# Fitting a helical minibinder to a Clostridium phage portal protein

This site on a Clostridium phage portal protein posed a mixed chemical problem. A helical surface bearing tryptophans and other nonpolar side chains lay among loops rich in charge, so a binder had to cover greasy surface without stranding polar groups.

The target sequence: MEFWFKDERTDGNELNKNQIFQLPVNPPTFEVQVGANNETFETEGLGEINIIGEKKLATITFSSFFPAQNYNFCVCTPRDDPYDYVWILDTFMHWRKPIRFIVTGTNINSLYSIENFTYKENAMSRDIEFTLSLKEYKKLS

The starting binder, with 66 residues and two helices: DLYGEPPTLEEALEIIRWFARKFREYIRAYLRRAAGGGAAARRRARRRIRNRARLFRSFLRSFLSN

Predicted structure:
């Protein structure tokens, strides 16, 4: 199971590898939330009724860390500066660019907006612990 | 809209200014750290600056095109 972040304009060219990264440390779990825009109404005679609405955009949330060293359990060689990952995600957030998020071995391979990104540096290890929330993005044209 | 369409001239200038500012901040921080460290710290700072410069160029190209 591999977790990939790709630039939508990336076509797999090796010259574009710096715009694409794999998480070096996989999150132990990730949560997918999918809901519907249902509405409940109170009626006379029938009580509460529910009107089935449209499916909501999926949200994915997980936590991990960007390692400051190449631990034996890393699934790929991490970038030398763990703050490179932070800068990449901050860049996509600042310019409101959706990112392609892929989880191999699942059906997850689509565009997502970064809904929330928090991070802190562990002072002992210098690893950057983070939590990331992604929301499904649909191009409107 | 930066996604799916090329930026206007004004948007392109804002992108260039933002990337330049972020790169300067990064260089400043690492040069300051290297001034306080030994030869190994200076080599690490130079390597990290080179790596970020490659990211900077790649992302600038991507964000200035559709």
């Amino acid at each position: 199971m591999e977790f990939w972040f790709k630039d939508e304009r990336t076509d797999g060219n090796e010259l574009n590898k710096n715009q694409i990264f794999q998480l070096p440390v996989n999150p132990p779990t990730f949560e997918v939330q999918v809901g519907a825009n249902n509405e409940t109404f109170e009626t006379e005679g029938l009580g509460e009724i529910n009107i089935i609405g449209e499916k909501k955009l999926a949200t994915i949330t997980f936590s991990s860390f960007f390692p400051a060293q190449n631990y034996n359990f890393c699934v790929c060689t991490p970038r030398d500066d763990p703050y490179d990952y932070v800068w990449i995600l901050d860049t996509f957030m600042h310019w409101r660019k959706p990112i392609r998020f892929i989880v191999t071995g699942t059906n997850i391979n689509s565009l997502y907006s970064i809904e929330n990104f928090t991070y802190k540096e562990n002072a002992m290890s210098r690893d950057i612990e983070f939590t990331l929330s992604l929301k499904e993005y649909k191009k409107l044209s | 809209d930066l996604y799916g369409e090329p930026p206007t001239l004004e948007e392109a200038l804002e992108i260039i200014r933002w990337f330049a500012r972020k790169f300067r901040e990064y260089i400043r921080a690492y040069l300051r750290r290297a001034a306080g460290g030994g030869a190994a710290a200076r080599r690490r700072a130079r390597r990290r600056i080179r790596n970020r410069a490659r990211l900077f160029r790649s992302f600038l190209r991507s964000f200035l095109s559709n």

All structures and binding changes here were computed by a structure prediction model, not measured. Each candidate carried two binder mutations and was compared with the parent sequence, the best design up to that point.

## Methionine in place of Ile15, glutamate in place of Arg54

This pair was predicted to stabilize the complex and became the parent sequence. Met15, in the first helix, lay against target Trp95 as isoleucine had, while position 54 still only grazed target Asn18. Binder Phe63 gained contact with target Phe92. Flexible methionine may have eased the packing, but neither mutation was tested alone.

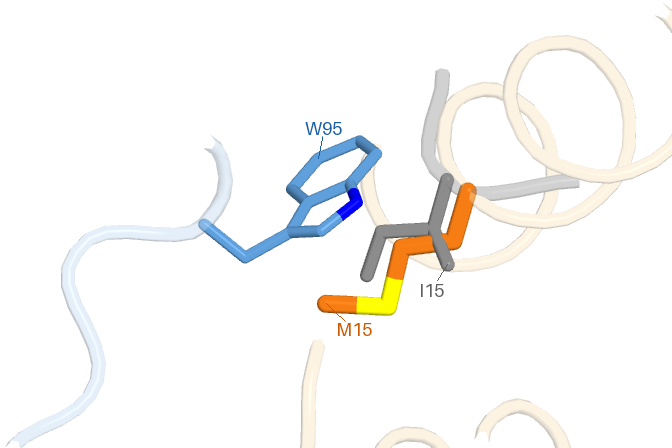
Methionine in place of Ile15 beside target Trp95, with the old side chain gray, the new one orange and target residues blue. The close-ups each come from a single predicted structure, whose polar contacts are dashed; the discussion ignores those that don't recur across predictions.

## Methionine in place of Asp1, leucine in place of Phe59

The candidate was predicted to bind more tightly, and both mutations were carried forward. Asp1 had scarcely reached target Lys139, whereas Met1 settled on target Trp95. In the second helix, Leu59 kept target Ile88 and added Thr91, giving up phenylalanine's contacts with Gln19, Trp87 and Phe92. Either new nonpolar contact could have helped.

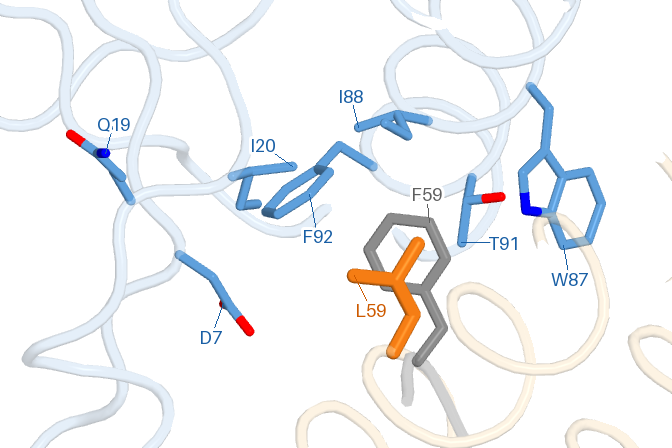
Leucine in place of Phe59, with target Trp87, Ile88, Thr91 and Phe92.

## Arginine in place of Leu13, glutamine in place of Asn66

Predicted binding was essentially unchanged, so the parent sequence stayed. Position 13 had no lasting target contact with either side chain, and the terminal amide only brushed the loop around target Arg9.

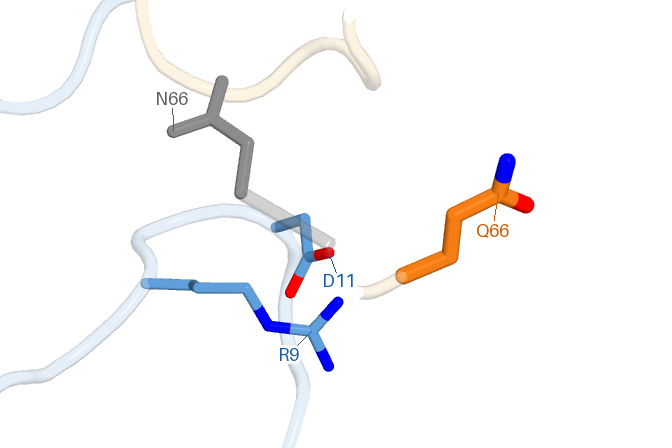
Glutamine in place of Asn66 near target Arg9 and Asp11, with the old binder overlaid on the new pose.

## Tyrosine in place of Trp18, serine in place of Phe56

These mutations were computed to be neutral and were not kept. Tyr18 still covered target His94 and Trp95, but lacked tryptophan's hydrogen bond to His94 and its reach to Trp87 and Thr91. Ser56 met target Trp87, where phenylalanine had had no stable partner. Losses and gains may have cancelled.

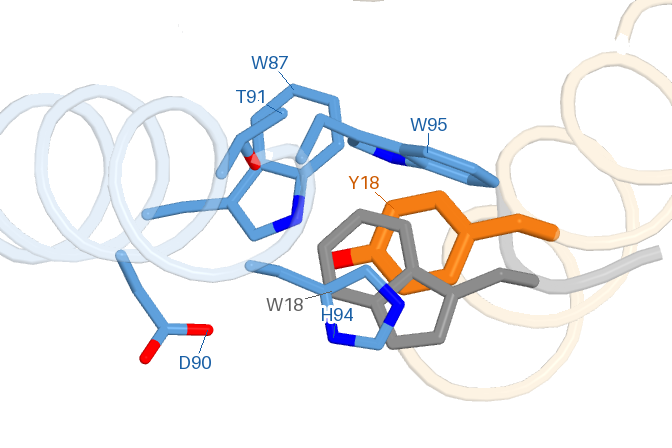
Tyrosine in place of Trp18, with target Trp87, Thr91, His94 and Trp95.

## Asparagine in place of Leu55, tyrosine in place of Phe63

The pair was predicted to destabilize the complex severely and was dropped. Leu55 had rested on target Arg79, Asp84, Trp87 and Ile88; asparagine kept only Trp87 and hydrogen-bonded to target Asn18. Phe63 had nestled among target Thr91, Phe92, Trp95 and Lys97, but tyrosine retained only Trp95. Both mutations brought polar groups into largely nonpolar packing, a plausible cost.

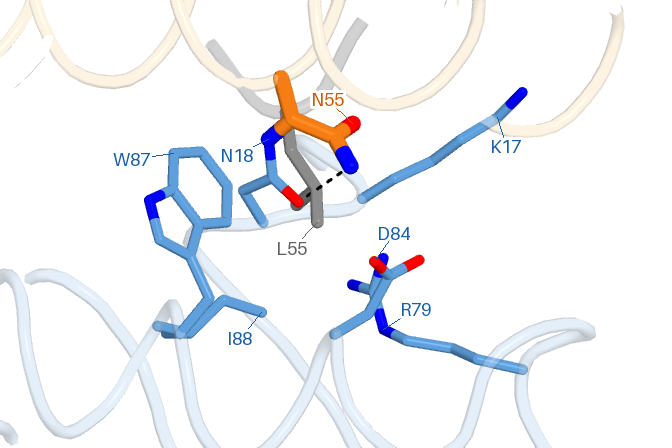
Asparagine in place of Leu55, with target Asn18, Arg79, Asp84, Trp87 and Ile88.

## Leucine in place of Glu14, tyrosine in place of Phe63

By the model, this candidate was far less likely to bind, and it was discarded. Leu14 lost glutamate's contact with target Trp95, and Tyr63 again held only that tryptophan. Binder Trp18 and Phe19 also slipped off it, suggesting that the added hydroxyl disturbed the whole aromatic cluster.

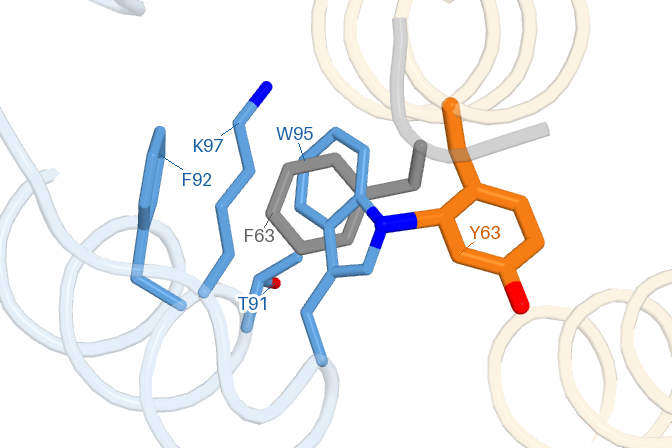
Tyrosine in place of Phe63, with target Thr91, Phe92, Trp95 and Lys97.

## Leucine in place of Arg47, asparagine in place of Ser62

Weaker binding was predicted, and the parent sequence stood. Leucine forfeited the salt bridge to target Asp80, although binder Arg44 formed one instead. Ser62 had hydrogen-bonded to target Asp7 and Lys97; asparagine kept only Asp7. Either loss might have mattered.

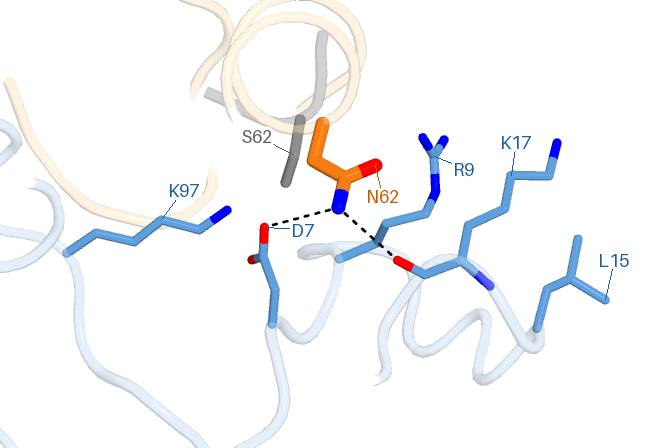
Asparagine in place of Ser62, with target Asp7, Arg9 and Lys97.

## Tyrosine in place of both Arg47 and Phe63

This combination was computed to be strongly unfavorable and was set aside. Tyr47 lay against target Asp80 without pairing with its charge. Tyr63 once more lost target Thr91, Phe92 and Lys97. The same rearrangement with three different partner mutations made Tyr63 the likely common cause.

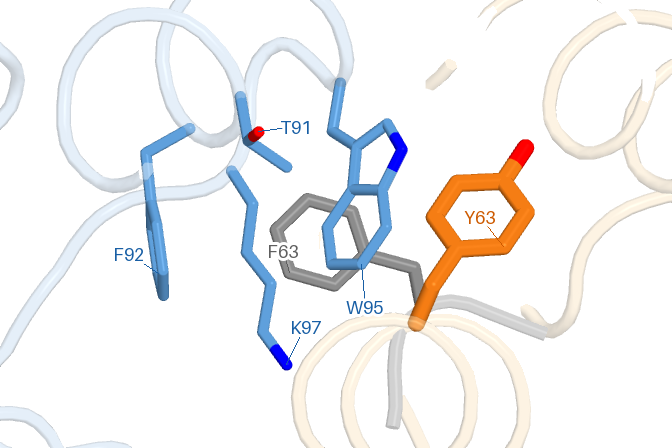
Tyrosine in place of Phe63, beside target Thr91, Phe92, Trp95 and Lys97.

## Histidine in place of Tyr3, proline in place of Ser62

The candidate was predicted to bind much more weakly and went no further. Tyr3, in the N-terminal loop, had hydrogen-bonded to the backbone of target Glu8 and spread across Thr10, Lys97, Pro98, Tyr137 and Lys139; histidine kept only Lys139. Proline lost serine's hydrogen bonds and probably distorted the helix, since neighboring binder Phe63 left target Thr91.

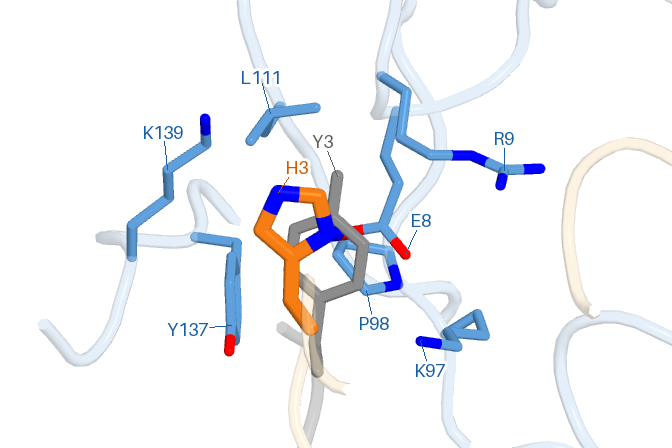
Histidine in place of Tyr3, with target Glu8, Lys97, Pro98, Tyr137 and Lys139.

## Methionine in place of Trp18, phenylalanine in place of Arg48

A large destabilization was predicted, and the candidate was rejected. The model could not place the binder reliably, so the new contacts were unknown. The mutations removed both the ring over target His94 and Trp95 and an arginine that had gripped target Asp80 by a salt bridge and a hydrogen bond to its backbone.

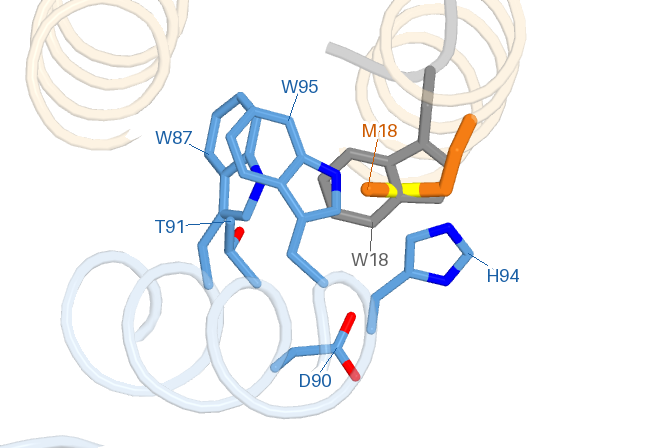
Methionine in place of Trp18, with target Trp87, Thr91, His94 and Trp95.

## Alanine in place of both Arg52 and Ser62

These truncations were computed to be highly unfavorable and were not retained. Arg52 had formed a salt bridge with target Asp84, hydrogen-bonded to the Tyr83 backbone and leaned on Trp87. Alanine could hardly reach that tryptophan, and Ala62 lost the bonds to target Asp7 and Lys97. A new salt bridge from binder Lys22 to target Asp90 apparently could not compensate.

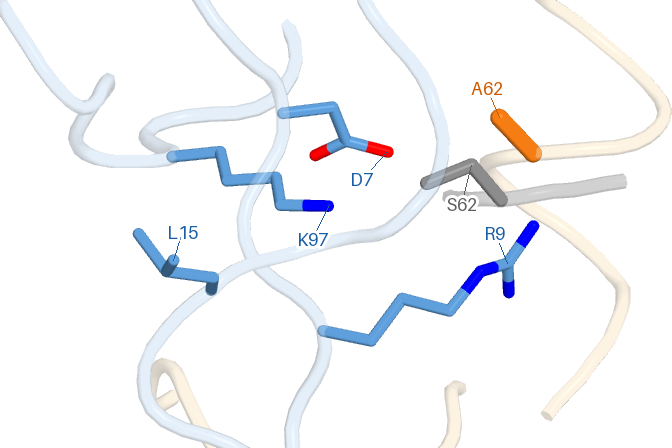
Alanine in place of Ser62, with target Asp7, Arg9 and Lys97.

## Lysine in place of Arg48, valine in place of Leu59

The model made this candidate less likely to bind, so the parent sequence remained. Lys48 stayed against target Asp80 and Asp81 but lost arginine's salt bridge and hydrogen bond, suggesting that charge alone was insufficient. The shorter Val59 traded target Ile88 and Thr91 for Trp87.

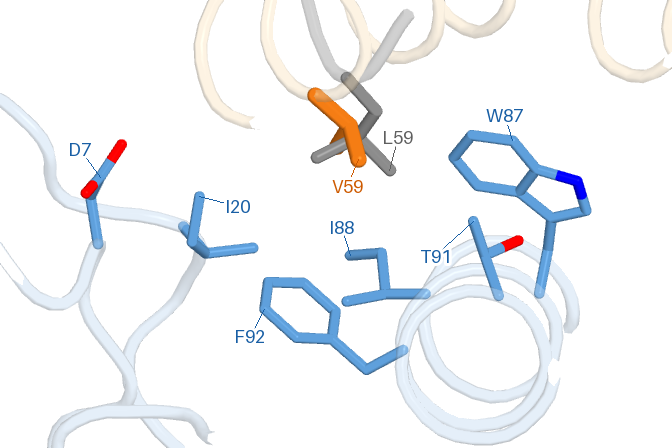
Valine in place of Leu59, with target Trp87, Ile88 and Thr91.

## Leucine in place of Glu14, serine in place of Arg48

This pair was predicted to destabilize the complex and was also dropped. Leu14 only skimmed target Trp95, and serine was too short to grip target Asp80 and Asp81. Every replacement of Arg48 had now accompanied a predicted loss, though never as a lone mutation.

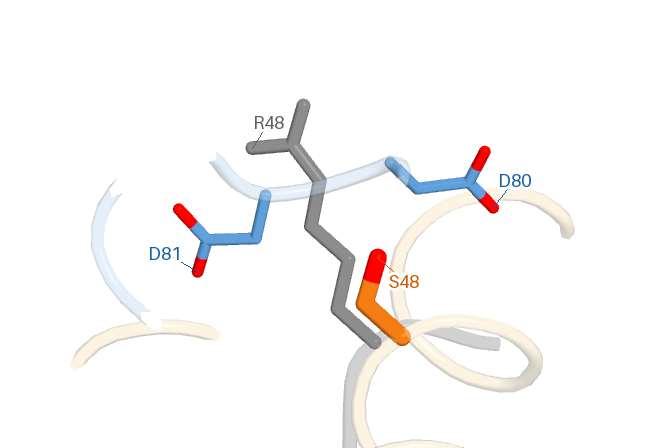
Serine in place of Arg48, with target Asp80 and Asp81.

## Glutamine in place of Tyr30, serine in place of Phe56

The mutations were computed to be favorable, giving a new parent sequence. Neither aromatic had held a persistent target contact; Gln30 now brushed target Asp81 and Ser56 met Trp87. Binder Tyr3 gained target Leu111, while binder Arg52 lost its bond to the Tyr83 backbone. These small shifts did not clearly explain the gain.

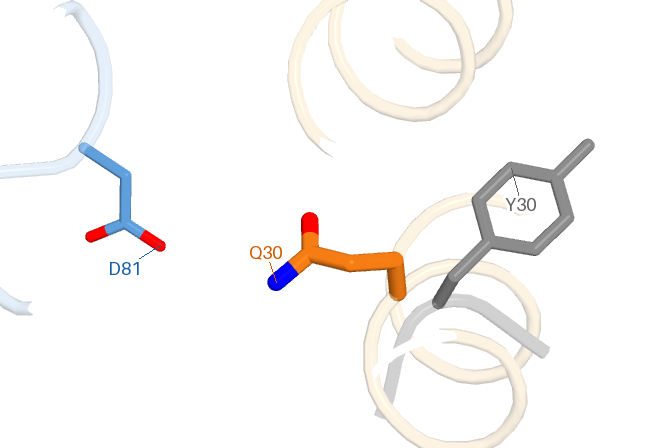
Glutamine in place of Tyr30, beside target Asp81.

## Histidine in place of Tyr3, tyrosine in place of Trp18

The complex was predicted to be about as stable as before, and the parent sequence was kept. His3 retained target Tyr137 and Lys139, and Tyr18 retained target His94 and Trp95, though each lost a hydrogen bond. This tolerance pointed toward Pro62 as the main problem in the earlier His3 candidate, although the parent sequence had since changed.

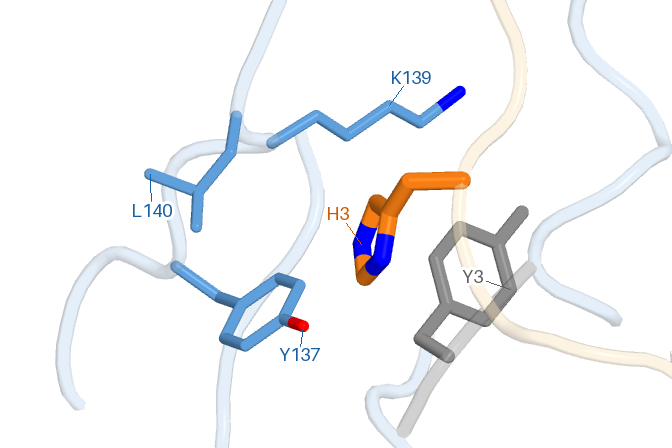
Histidine in place of Tyr3 near target Tyr137, Lys139 and Leu140, with the old binder overlaid on the new pose.

## Proline in place of Leu2, alanine in place of Ile27

Neither tighter nor weaker binding was predicted, and the pair was not adopted. Proline gave up only a glancing contact with target Leu140, and position 27 stayed out of the interface.

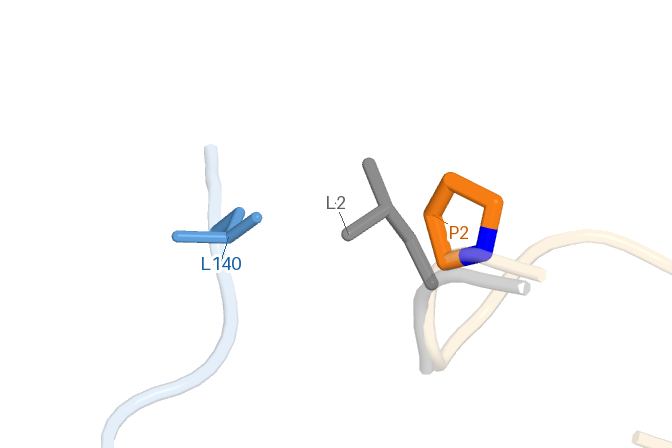
Proline in place of Leu2, near target Leu140.

## Valine in place of Lys22, lysine in place of Arg47

This candidate was about as likely to bind, by the model, and did not replace the parent sequence. Val22 sat against target Trp87, which lysine had merely grazed. Lys47 touched target Asp80 without arginine's salt bridge, but binder Arg44 again supplied one, perhaps covering the loss.

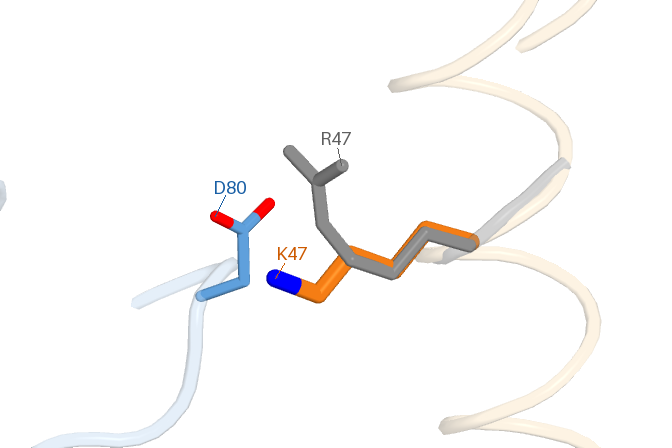
Lysine in place of Arg47, beside target Asp80.

## Glutamine in place of Leu2, tyrosine in place of Leu59

The computed effect was negligible, leaving the parent sequence in place. Position 2 remained marginal. Tyr59 kept target Trp87 and Ile88, exchanged Thr91 for Phe92, and hydrogen-bonded to the backbone of target Asn18 and Gln19, so this hydroxyl found partners. Binder Tyr3 meanwhile lost its bond to target Glu8, possibly offsetting that.

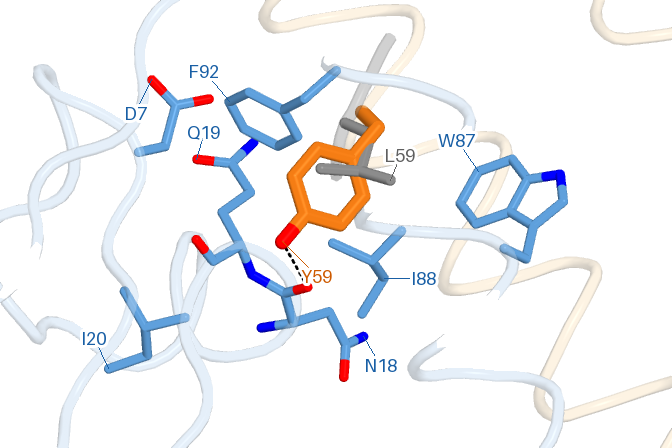
Tyrosine in place of Leu59, with target Asn18, Gln19, Trp87, Ile88 and Phe92.

## What the predictions favored

The best design carried Met1, Met15, Gln30, Glu54, Ser56 and Leu59. It was predicted to bind far more tightly than the starting binder, with a confidently modelled interface.

Its sequence: MLYGEPPTLEEALEMIRWFARKFREYIRAQLRRAAGGGAAARRRARRRIRNRAELSRSLLRSFLSN

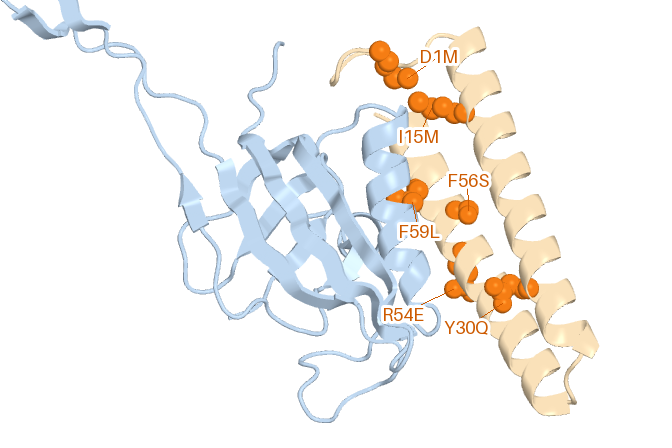
The final complex, with the target pale blue, the binder pale orange and side chains that differ from the start as orange spheres.

The predictions favored nonpolar cover along the target helix from Trp87 to Trp95, supplied by binder Met15, Trp18, Phe19, Leu55, Leu59 and Phe63. Tryptophan or tyrosine served at binder position 18, and leucine or tyrosine at 59. At the acidic edge they favored binder Arg48 against target Asp80 and Arg52 against Asp84, with Arg47 more replaceable. Binder Ser62 offered a small hydrogen-bond donor to target Asp7, and a ring at position 3 covered target Tyr137 and Lys139.

The clearest things to avoid were tyrosine at binder position 63 and the loss of Arg48. Asparagine at 55, valine at 59, alanine at 52 and replacements of Ser62 also accompanied predicted losses, although the paired mutations left their individual shares uncertain.